Fitting a nanobody to a HicB family antitoxin

A tryptophan on a beta strand, with hydrophobic neighbours and an acidic helix beside it, marked the site we are looking at. The target was a HicB family antitoxin from a type II toxin-antitoxin system, and the binder was a nanobody. Nothing was measured in a lab: every structure and every outcome was a computer prediction.

The target sequence: MNDIVRRYTYRIQWSDEDGEYVATVLEFSGLSWLASNELEALQGLHMVVEETVKDLQEDGERVPTPINDKHYSGKFMLRITPEEHRRLALAAAEQHVSINRYAEMKLAEA

The starting nanobody: QVQLVESGGGLVQVGGSLRLSCVVSGSISTWIRAGWYRQAPGKRREMVADISQIGKTKYAGSVKGRFTISRDNAKKTSYLQMNNVKPEDTGVYYCRLKAMGDYWGQGTQVTVSS

Modelled complex:
């Protein structure tokens, strides 16, 4: 297995609609594998992810960076509506914290 | 059981067009890639075209620009559109599905006539 493939983030869920387990990978929104058991679903997904990475590399295209390997400064620009901004300001004031601190508290609940 | 059923083969005149279809049936829902291979009498089976799960395509040099592989995931079907066919395109065309294992169809004959 390619080392980068093991570093991606995988999910396995039962699908009532499909009557099978569905394996997906966060870094590749178009990839999935359906199977009757969880292990088979994950094994199939690993195979298709590995082949996709090889194809991208052979074509000289960018391979997605594992989400957990990215650098996160903790700073980013958030564009929100004036009404959302007002609501955050009022809520933060009610709790006697900065708007940044209040937003941080709400993000941590997610 | 996994079954691949090709259709659309037959006789076509030089410069004409033909569309091959491959329907996947049975207990399989997902695969790594689907492809088309061909074999002329006395020759090795060769890759013609294939398409990955993300839609990336590969073609043999001899068919690039003339043939197009595509798919319809809802119908579990892959297609090979053959345009501007040449005599050297004559052969048996096989659908291939790469999944946990390799699956092949029985083949469909394509004959290009003058």
């Amino acid at each position: 297995m390619n080392d980068i493939v093991r570093r991606y983030t995988y999910r396995i869920q039962w699908s009532d609609e499909d009557g099978e387990y569905v394996a997906t990978v966060l870094e590749f929104s178009g990839l999935s594998w359906l199977a009757s058991n969880e292990l088979e679903a994950l094994q199939g997904l690993h195979m298709v992810v590995e082949e996709t990475v090889k194809d991208l590399q052979e074509d000289g295209e960018r391979v997605p960076t594992p989400i957990n390997d990215k650098h996160y400064s903790g700073k980013f620009m958030l564009r929100i509506t004036p009404e959302e901004h007002r609501r955050l300001a009022l809520a933060a004031a009610e709790q006697h914290v900065s708007i940044n601190r209040y937003a941080e508290m709400k993000l941590a609940e997610a | 059981q996994v079954q691949l059923v090709e259709s659309g083969g037959g006789l076509v005149q030089v410069g004409g067009s033909l569309r091959l279809s491959c329907v996947v049936s049975g207990s399989i829902s997902t695969w790594i890639r689907a492809g088309w291979y061909r074999q002329a009498p006395g020759k090795r089976r060769e890759m013609v075209a294939d398409i990955s799960q993300i839609g990336k395509t590969k073609y043999a040099g001899s068919v690039k620009g003339r043939f197009t592989i595509s798919r319809d995931n809802a119908k579990k079907t892959s297609y090979l559109q053959m345009n501007n066919v040449k005599p050297e395109d004559t052969g048996v065309y096989y659908c291939r599905l790469k999944a946990m294992g390799d699956y092949w169809g029985q083949g469909t004959q394509v004959t290009v006539s003058s």

Numbering is sequential along each chain, with no antibody scheme. At the start, binder Thr30, Ile32, Ala99 and Met100 surrounded that tryptophan, target Trp33, while binder Arg33, Lys56, Lys58 and Lys98 paired with the target's acidic residues. Each variant was compared with the best design so far, the reference.

In this model, K56R in CDR2 appeared to leave the binder better at binding the target. Arginine kept the lysine's salt bridges to target Asp59 and Glu61, but gave up its packing against Asp55 and Leu56. Nearby, binder Ile54 traded target Thr52 for Gly30. These contacts did not clearly explain the gain. K56R was carried forward.

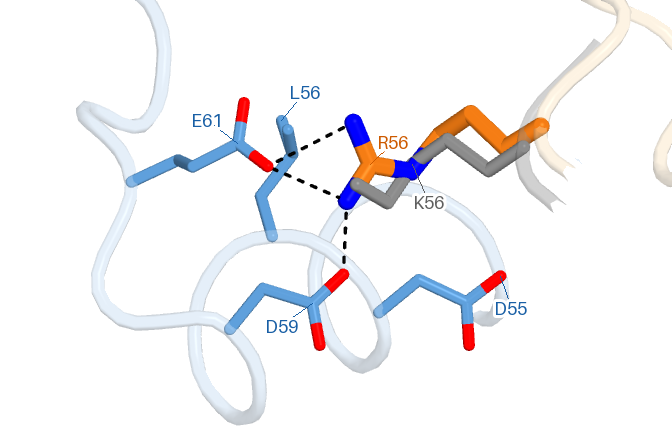
K56R beside target Asp55, Leu56, Asp59 and Glu61, with the old side chain gray, the new one orange and target residues blue. Each close-up shows one of several predicted models, with close polar atoms joined by dashes; the text goes by what most predictions agree on, which may be fewer bonds.

Binding was predicted for I32Q in CDR1, and the edit hurt it badly. Isoleucine had nestled among target Trp33, Met47, Val48 and Glu51. Glutamine kept those neighbours and added hydrogen bonds to Glu51 and the Met47 backbone, but binder Lys98 and Lys58 lost their salt bridges to target Glu51 and Glu58, respectively. The new bonds probably could not repay the cost of placing an amide in a largely greasy pocket.

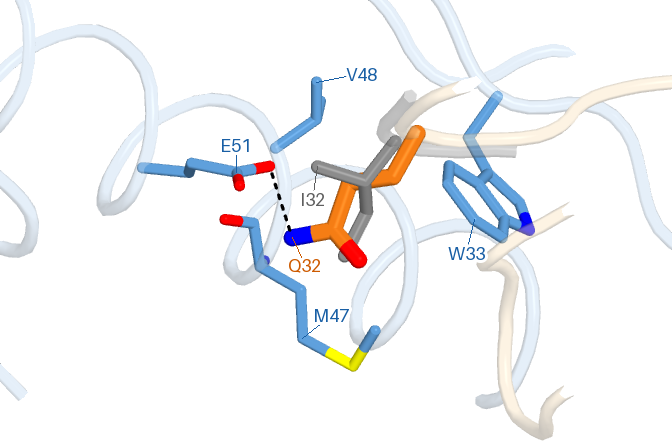
I32Q among target Trp33, Met47, Val48 and Glu51.

Our model estimated that I32Y greatly diminished binding. This variant could not be placed reliably on the target, so there were no new contacts to read. One possibility is that the ring was too bulky for the space isoleucine had filled beside target Trp33 and Met47.

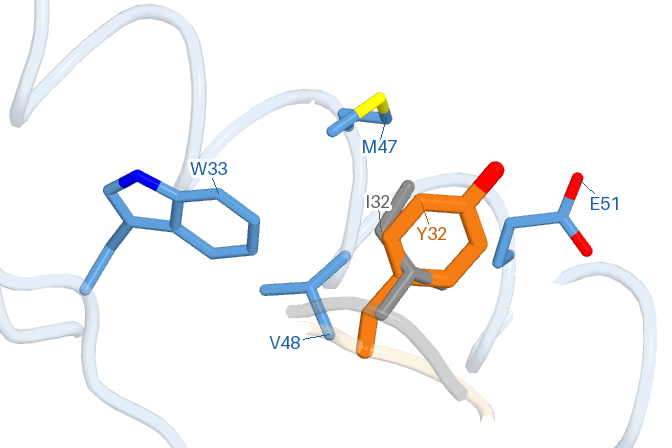
I32Y with target Trp33, Met47, Val48 and Glu51.

In the prediction, S29E in CDR1 seemed to make the nanobody a worse binder. Serine had formed a hydrogen bond with target Glu20, which glutamate only grazed, and binder Arg33 lost its salt bridge to target Glu51. A hydrogen bond donor had given way to a negative charge, presumably a poor partner for another acid.

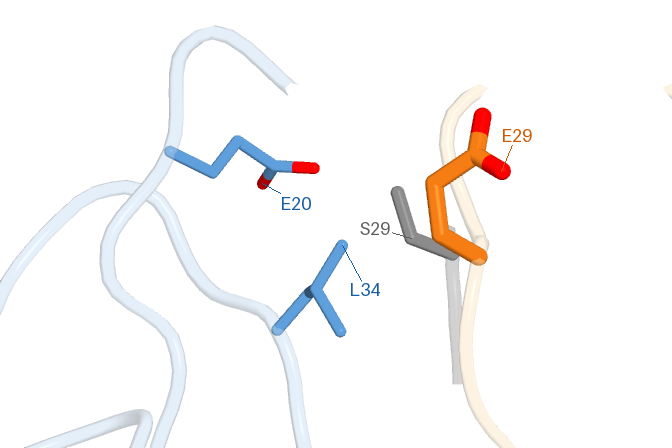
S29E near target Glu20 and Leu34.

When binding was computed for T30N+Q53A, the pair hurt it. In CDR1, asparagine preserved threonine's contact with target Trp33 and its hydrogen bond to the Leu34 backbone. In CDR2, glutamine had rested against target Leu31 and Val48 and bonded to the Ser32 backbone, whereas alanine hardly reached that surface. Binder Ser29 also let go of target Glu20. Shortening Gln53 looked the likelier cause, but neither edit was tried alone.

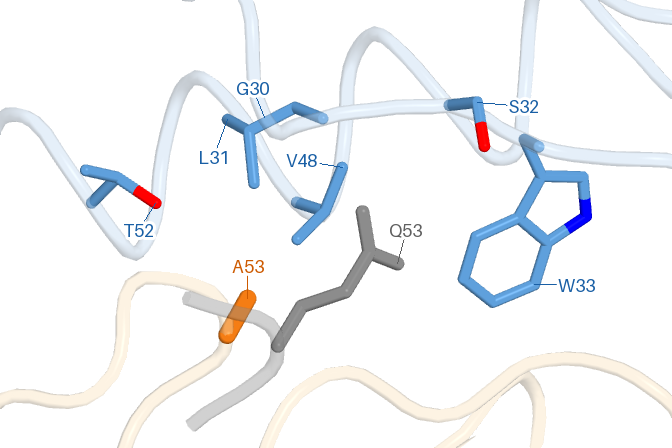
Q53A facing target Leu31, Ser32, Trp33 and Val48.

The model estimated that T30S boosted binding. Like threonine, serine lay against target Trp33 and formed a hydrogen bond with the Leu34 backbone, so the contacts offered no explanation. Perhaps dropping the methyl group eased the fit against the strand. T30S joined K56R in the reference.

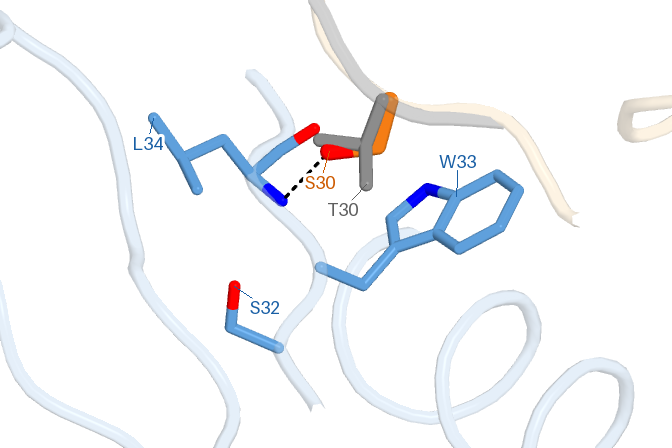
T30S alongside target Ser32, Trp33 and Leu34.

As modelled, A99S+M100P in CDR3 left the binder far worse at binding. Serine kept little of alanine's contact with target Trp33, while proline still met Trp33 and Met47 as methionine had. The salt bridge from binder Arg33 to target Glu51 disappeared. Proline may have constrained the loop, or serine may have suited the aromatic surface poorly; the two effects could not be separated.

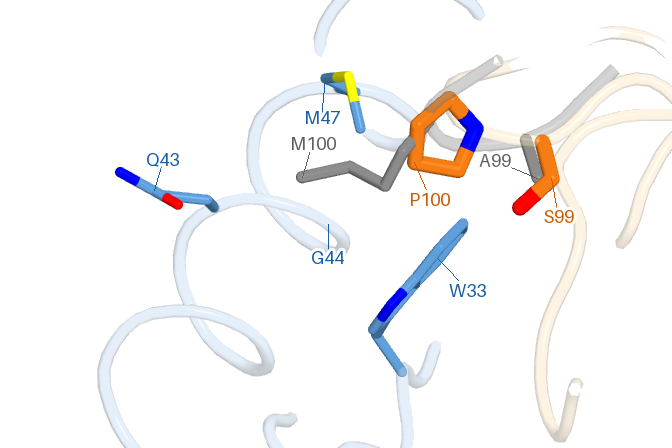
A99S+M100P with target Trp33, Gln43, Gly44 and Met47.

Binding was computed for S29D, which hurt it. Where serine had offered a hydrogen bond, aspartate set a negative charge close to target Glu20. Binder Arg33 also lost target Glu51, and binder Ala99 lost its packing on target Trp33. Repulsion may have mattered here by unsettling these other contacts.

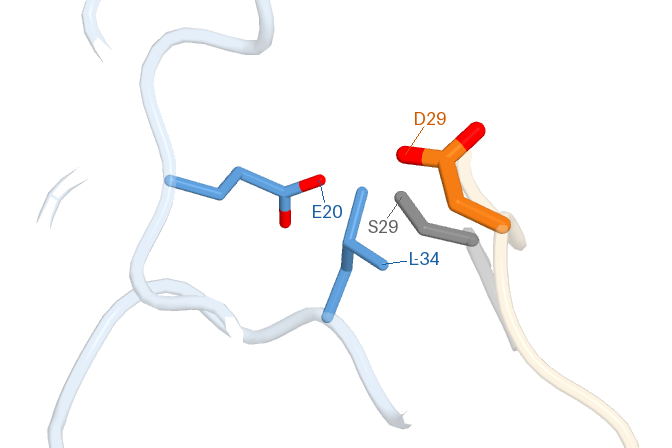
S29D near target Glu20 and Leu34.

Our model estimated that S52A+M100W strengthened binding. In CDR2, alanine only brushed target Asp55, just as serine had. In CDR3, tryptophan kept methionine's contacts with target Trp33 and Met47 and extended along the helix to Glu40, Gln43 and Gly44. Elsewhere, binder Ile54 returned to target Thr52, binder Arg56 settled against target Leu56, and binder Lys58 lost target Glu58. Glycine leaves a hollow on a helix that a flat ring can cover, so tryptophan was the more plausible contributor, although no variant isolated it. Both edits entered the reference.

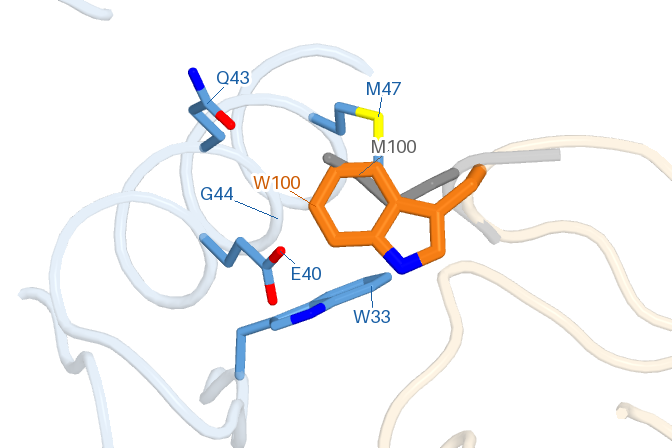
M100W against target Trp33, Glu40, Gln43, Gly44 and Met47.

In this model, S29W appeared to leave binding far weaker. Serine's hydrogen bond to target Glu20 was gone, and the ring made only a glancing contact with target Leu34. The added bulk apparently found no surface to settle on.

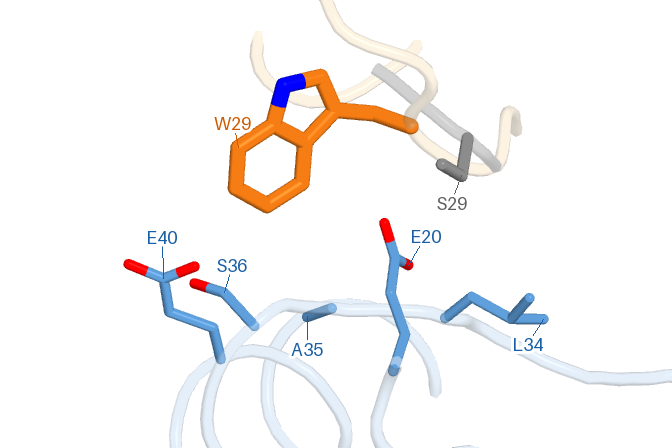
S29W with target Glu20, Leu34, Ala35, Ser36 and Glu40.

Binding was modelled for A52K, which hurt it severely. Alanine had scarcely met target Asp55, whereas lysine pressed against it and formed a salt bridge. However, binder Lys98 lost its bridge to target Glu51, and binder Arg56 came away from target Leu56. Binder Arg33 and Lys58 already paired with that aspartate, so another long, positive side chain may have crowded them.

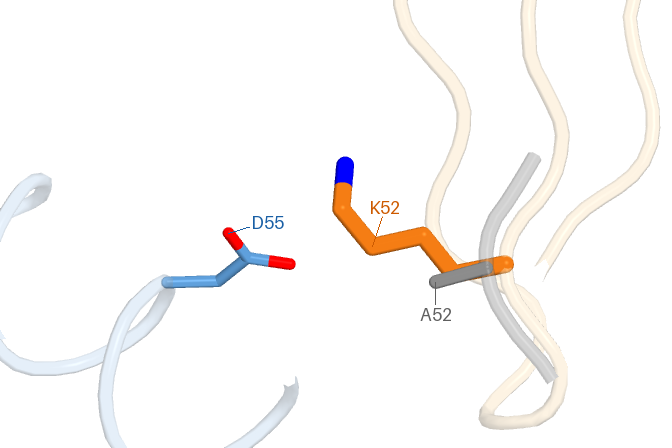
A52K beside target Asp55.

By our model's estimate, A99W diminished binding. In this reference, alanine only skimmed target Trp33 and Met47. Tryptophan made fuller contact with Trp33, and binder Ser29 gained contact with target Leu34, so the contacts did not account for the loss. A second large ring next to binder Trp100 may have strained CDR3.

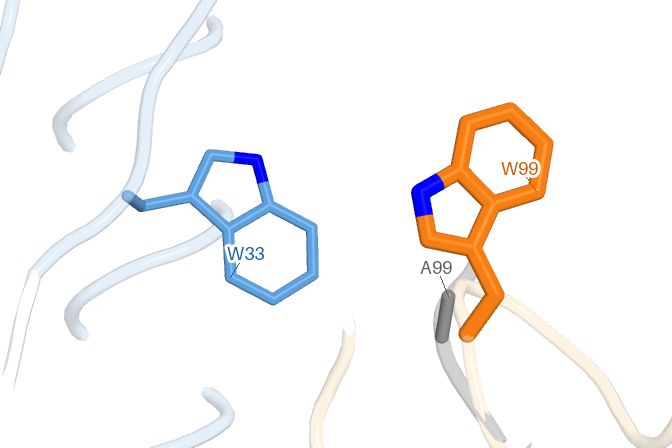
A99W beside target Trp33.

In the prediction, R56S left the binder no better or worse at binding. Arginine had touched target Leu56 and formed salt bridges with Asp59 and Glu61. Serine made no lasting contact, though binder Lys98 gained packing against target Glu51. Salt bridges exposed to water often contribute little, which may have been true here, and the earlier gain from K56R remained unexplained. The reference kept Arg56.

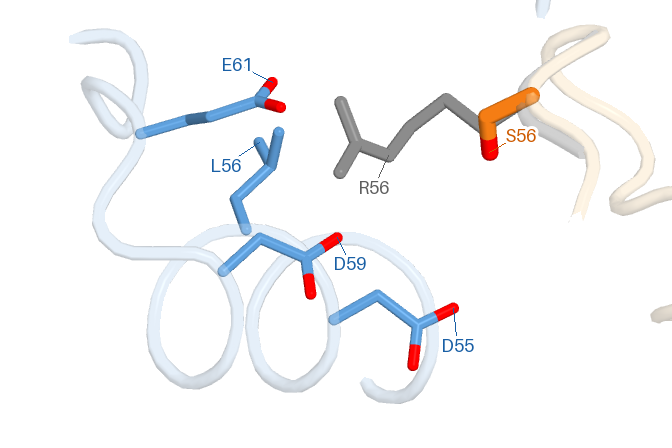
R56S with target Asp55, Leu56, Asp59 and Glu61.

Binding was computed again for S29D, now on the reference carrying S52A+M100W, and the edit neither helped nor hurt. Aspartate again replaced the hydrogen bond with a like charge near target Glu20, but this time it also packed against that residue, and no other contacts were lost. The newer interface may have absorbed the mismatch better. Ser29 stayed in the reference.

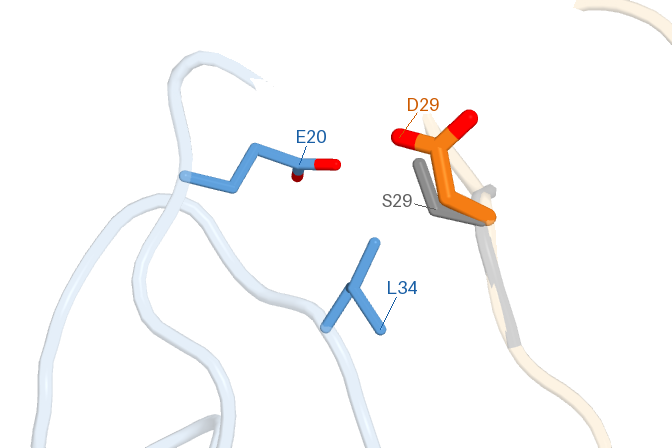
S29D with target Glu20 and Leu34.

Our model estimated that S30I+I54M sharply reduced binding. Binder Ser30 had engaged target Trp33 and the Leu34 backbone, and binder Ile54 had leaned on target Leu31 and Thr52. No trustworthy arrangement of the new complex emerged. Isoleucine at position 30 added bulk and removed a hydroxyl, which could have spoiled the fit against the strand, but either edit might have been responsible.

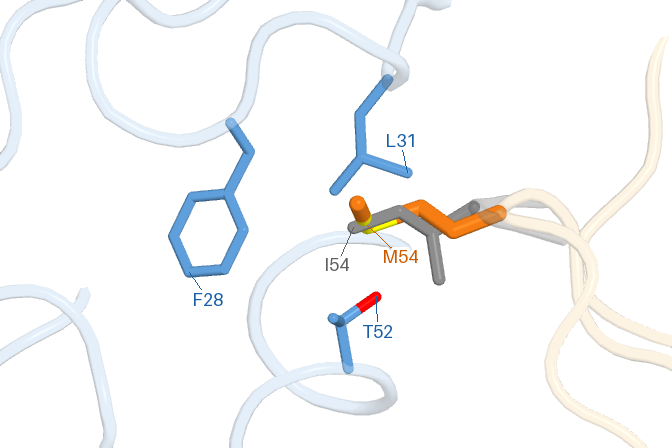
I54M near target Phe28, Leu31 and Thr52.

In this model, S29I appeared to leave the binder worse at binding the target. Isoleucine exchanged serine's hydrogen bond to target Glu20 for contact with target Leu34. That hydrophobic contact seemed too little compensation for putting a larger, nonpolar group near an acid.

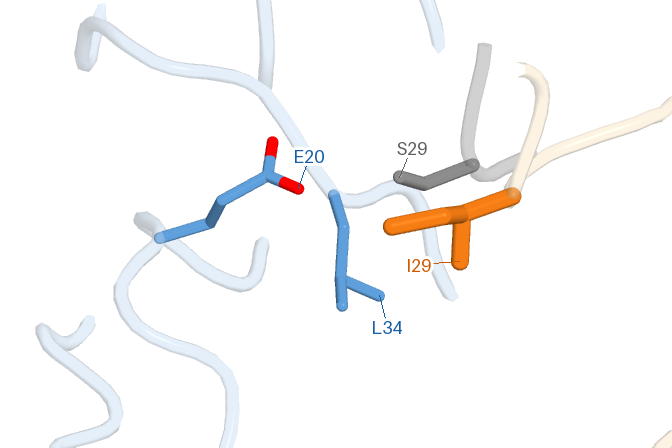
S29I near target Glu20 and Leu34.

The best design overall carried T30S+S52A+K56R+M100W. It was predicted to bind far better than the starting nanobody, and its interface was modelled with confidence.

The final sequence: QVQLVESGGGLVQVGGSLRLSCVVSGSISSWIRAGWYRQAPGKRREMVADIAQIGRTKYAGSVKGRFTISRDNAKKTSYLQMNNVKPEDTGVYYCRLKAWGDYWGQGTQVTVSS

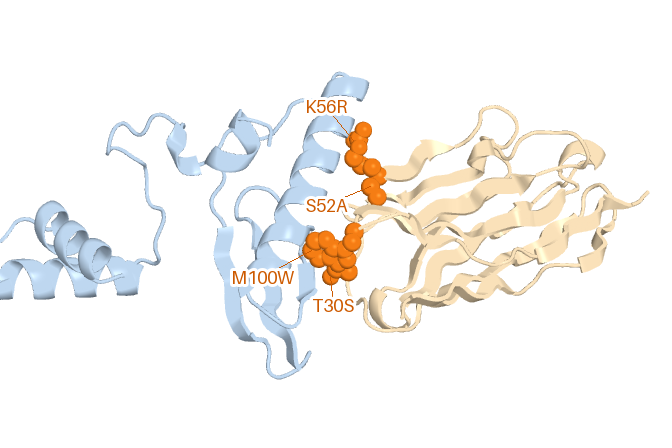
The whole final complex, with the target pale blue, the binder pale orange and the side chains that differ from the start as orange spheres.

So what did this target want from a binder? Around target Trp33 and Met47, the predictions favored hydrophobic side chains of the appropriate size: isoleucine at binder position 32, a small alanine at 99, and a broad tryptophan at 100, which arrived together with alanine at 52. Along the target's strands they favored small polar residues, with serine at binder positions 29 and 30 bonding to target Glu20 and the Leu34 backbone. Binder Gln53 and Ile54 covered target Leu31, though each was changed only as part of a pair.

Facing the acidic helix, the favored design kept binder Arg33, Lys58 and Lys98 paired with target Glu51 and Asp55, and every variant that lost a bridge to Glu51 fared worse. Binder position 56 was more forgiving, since arginine beat lysine and serine later matched arginine. The predictions argued against glutamine or tyrosine at 32, lysine at 52, tryptophan at 99, and the pairs T30N+Q53A, A99S+M100P and S30I+I54M. At 29 they disfavored larger side chains, and aspartate was at best tolerated.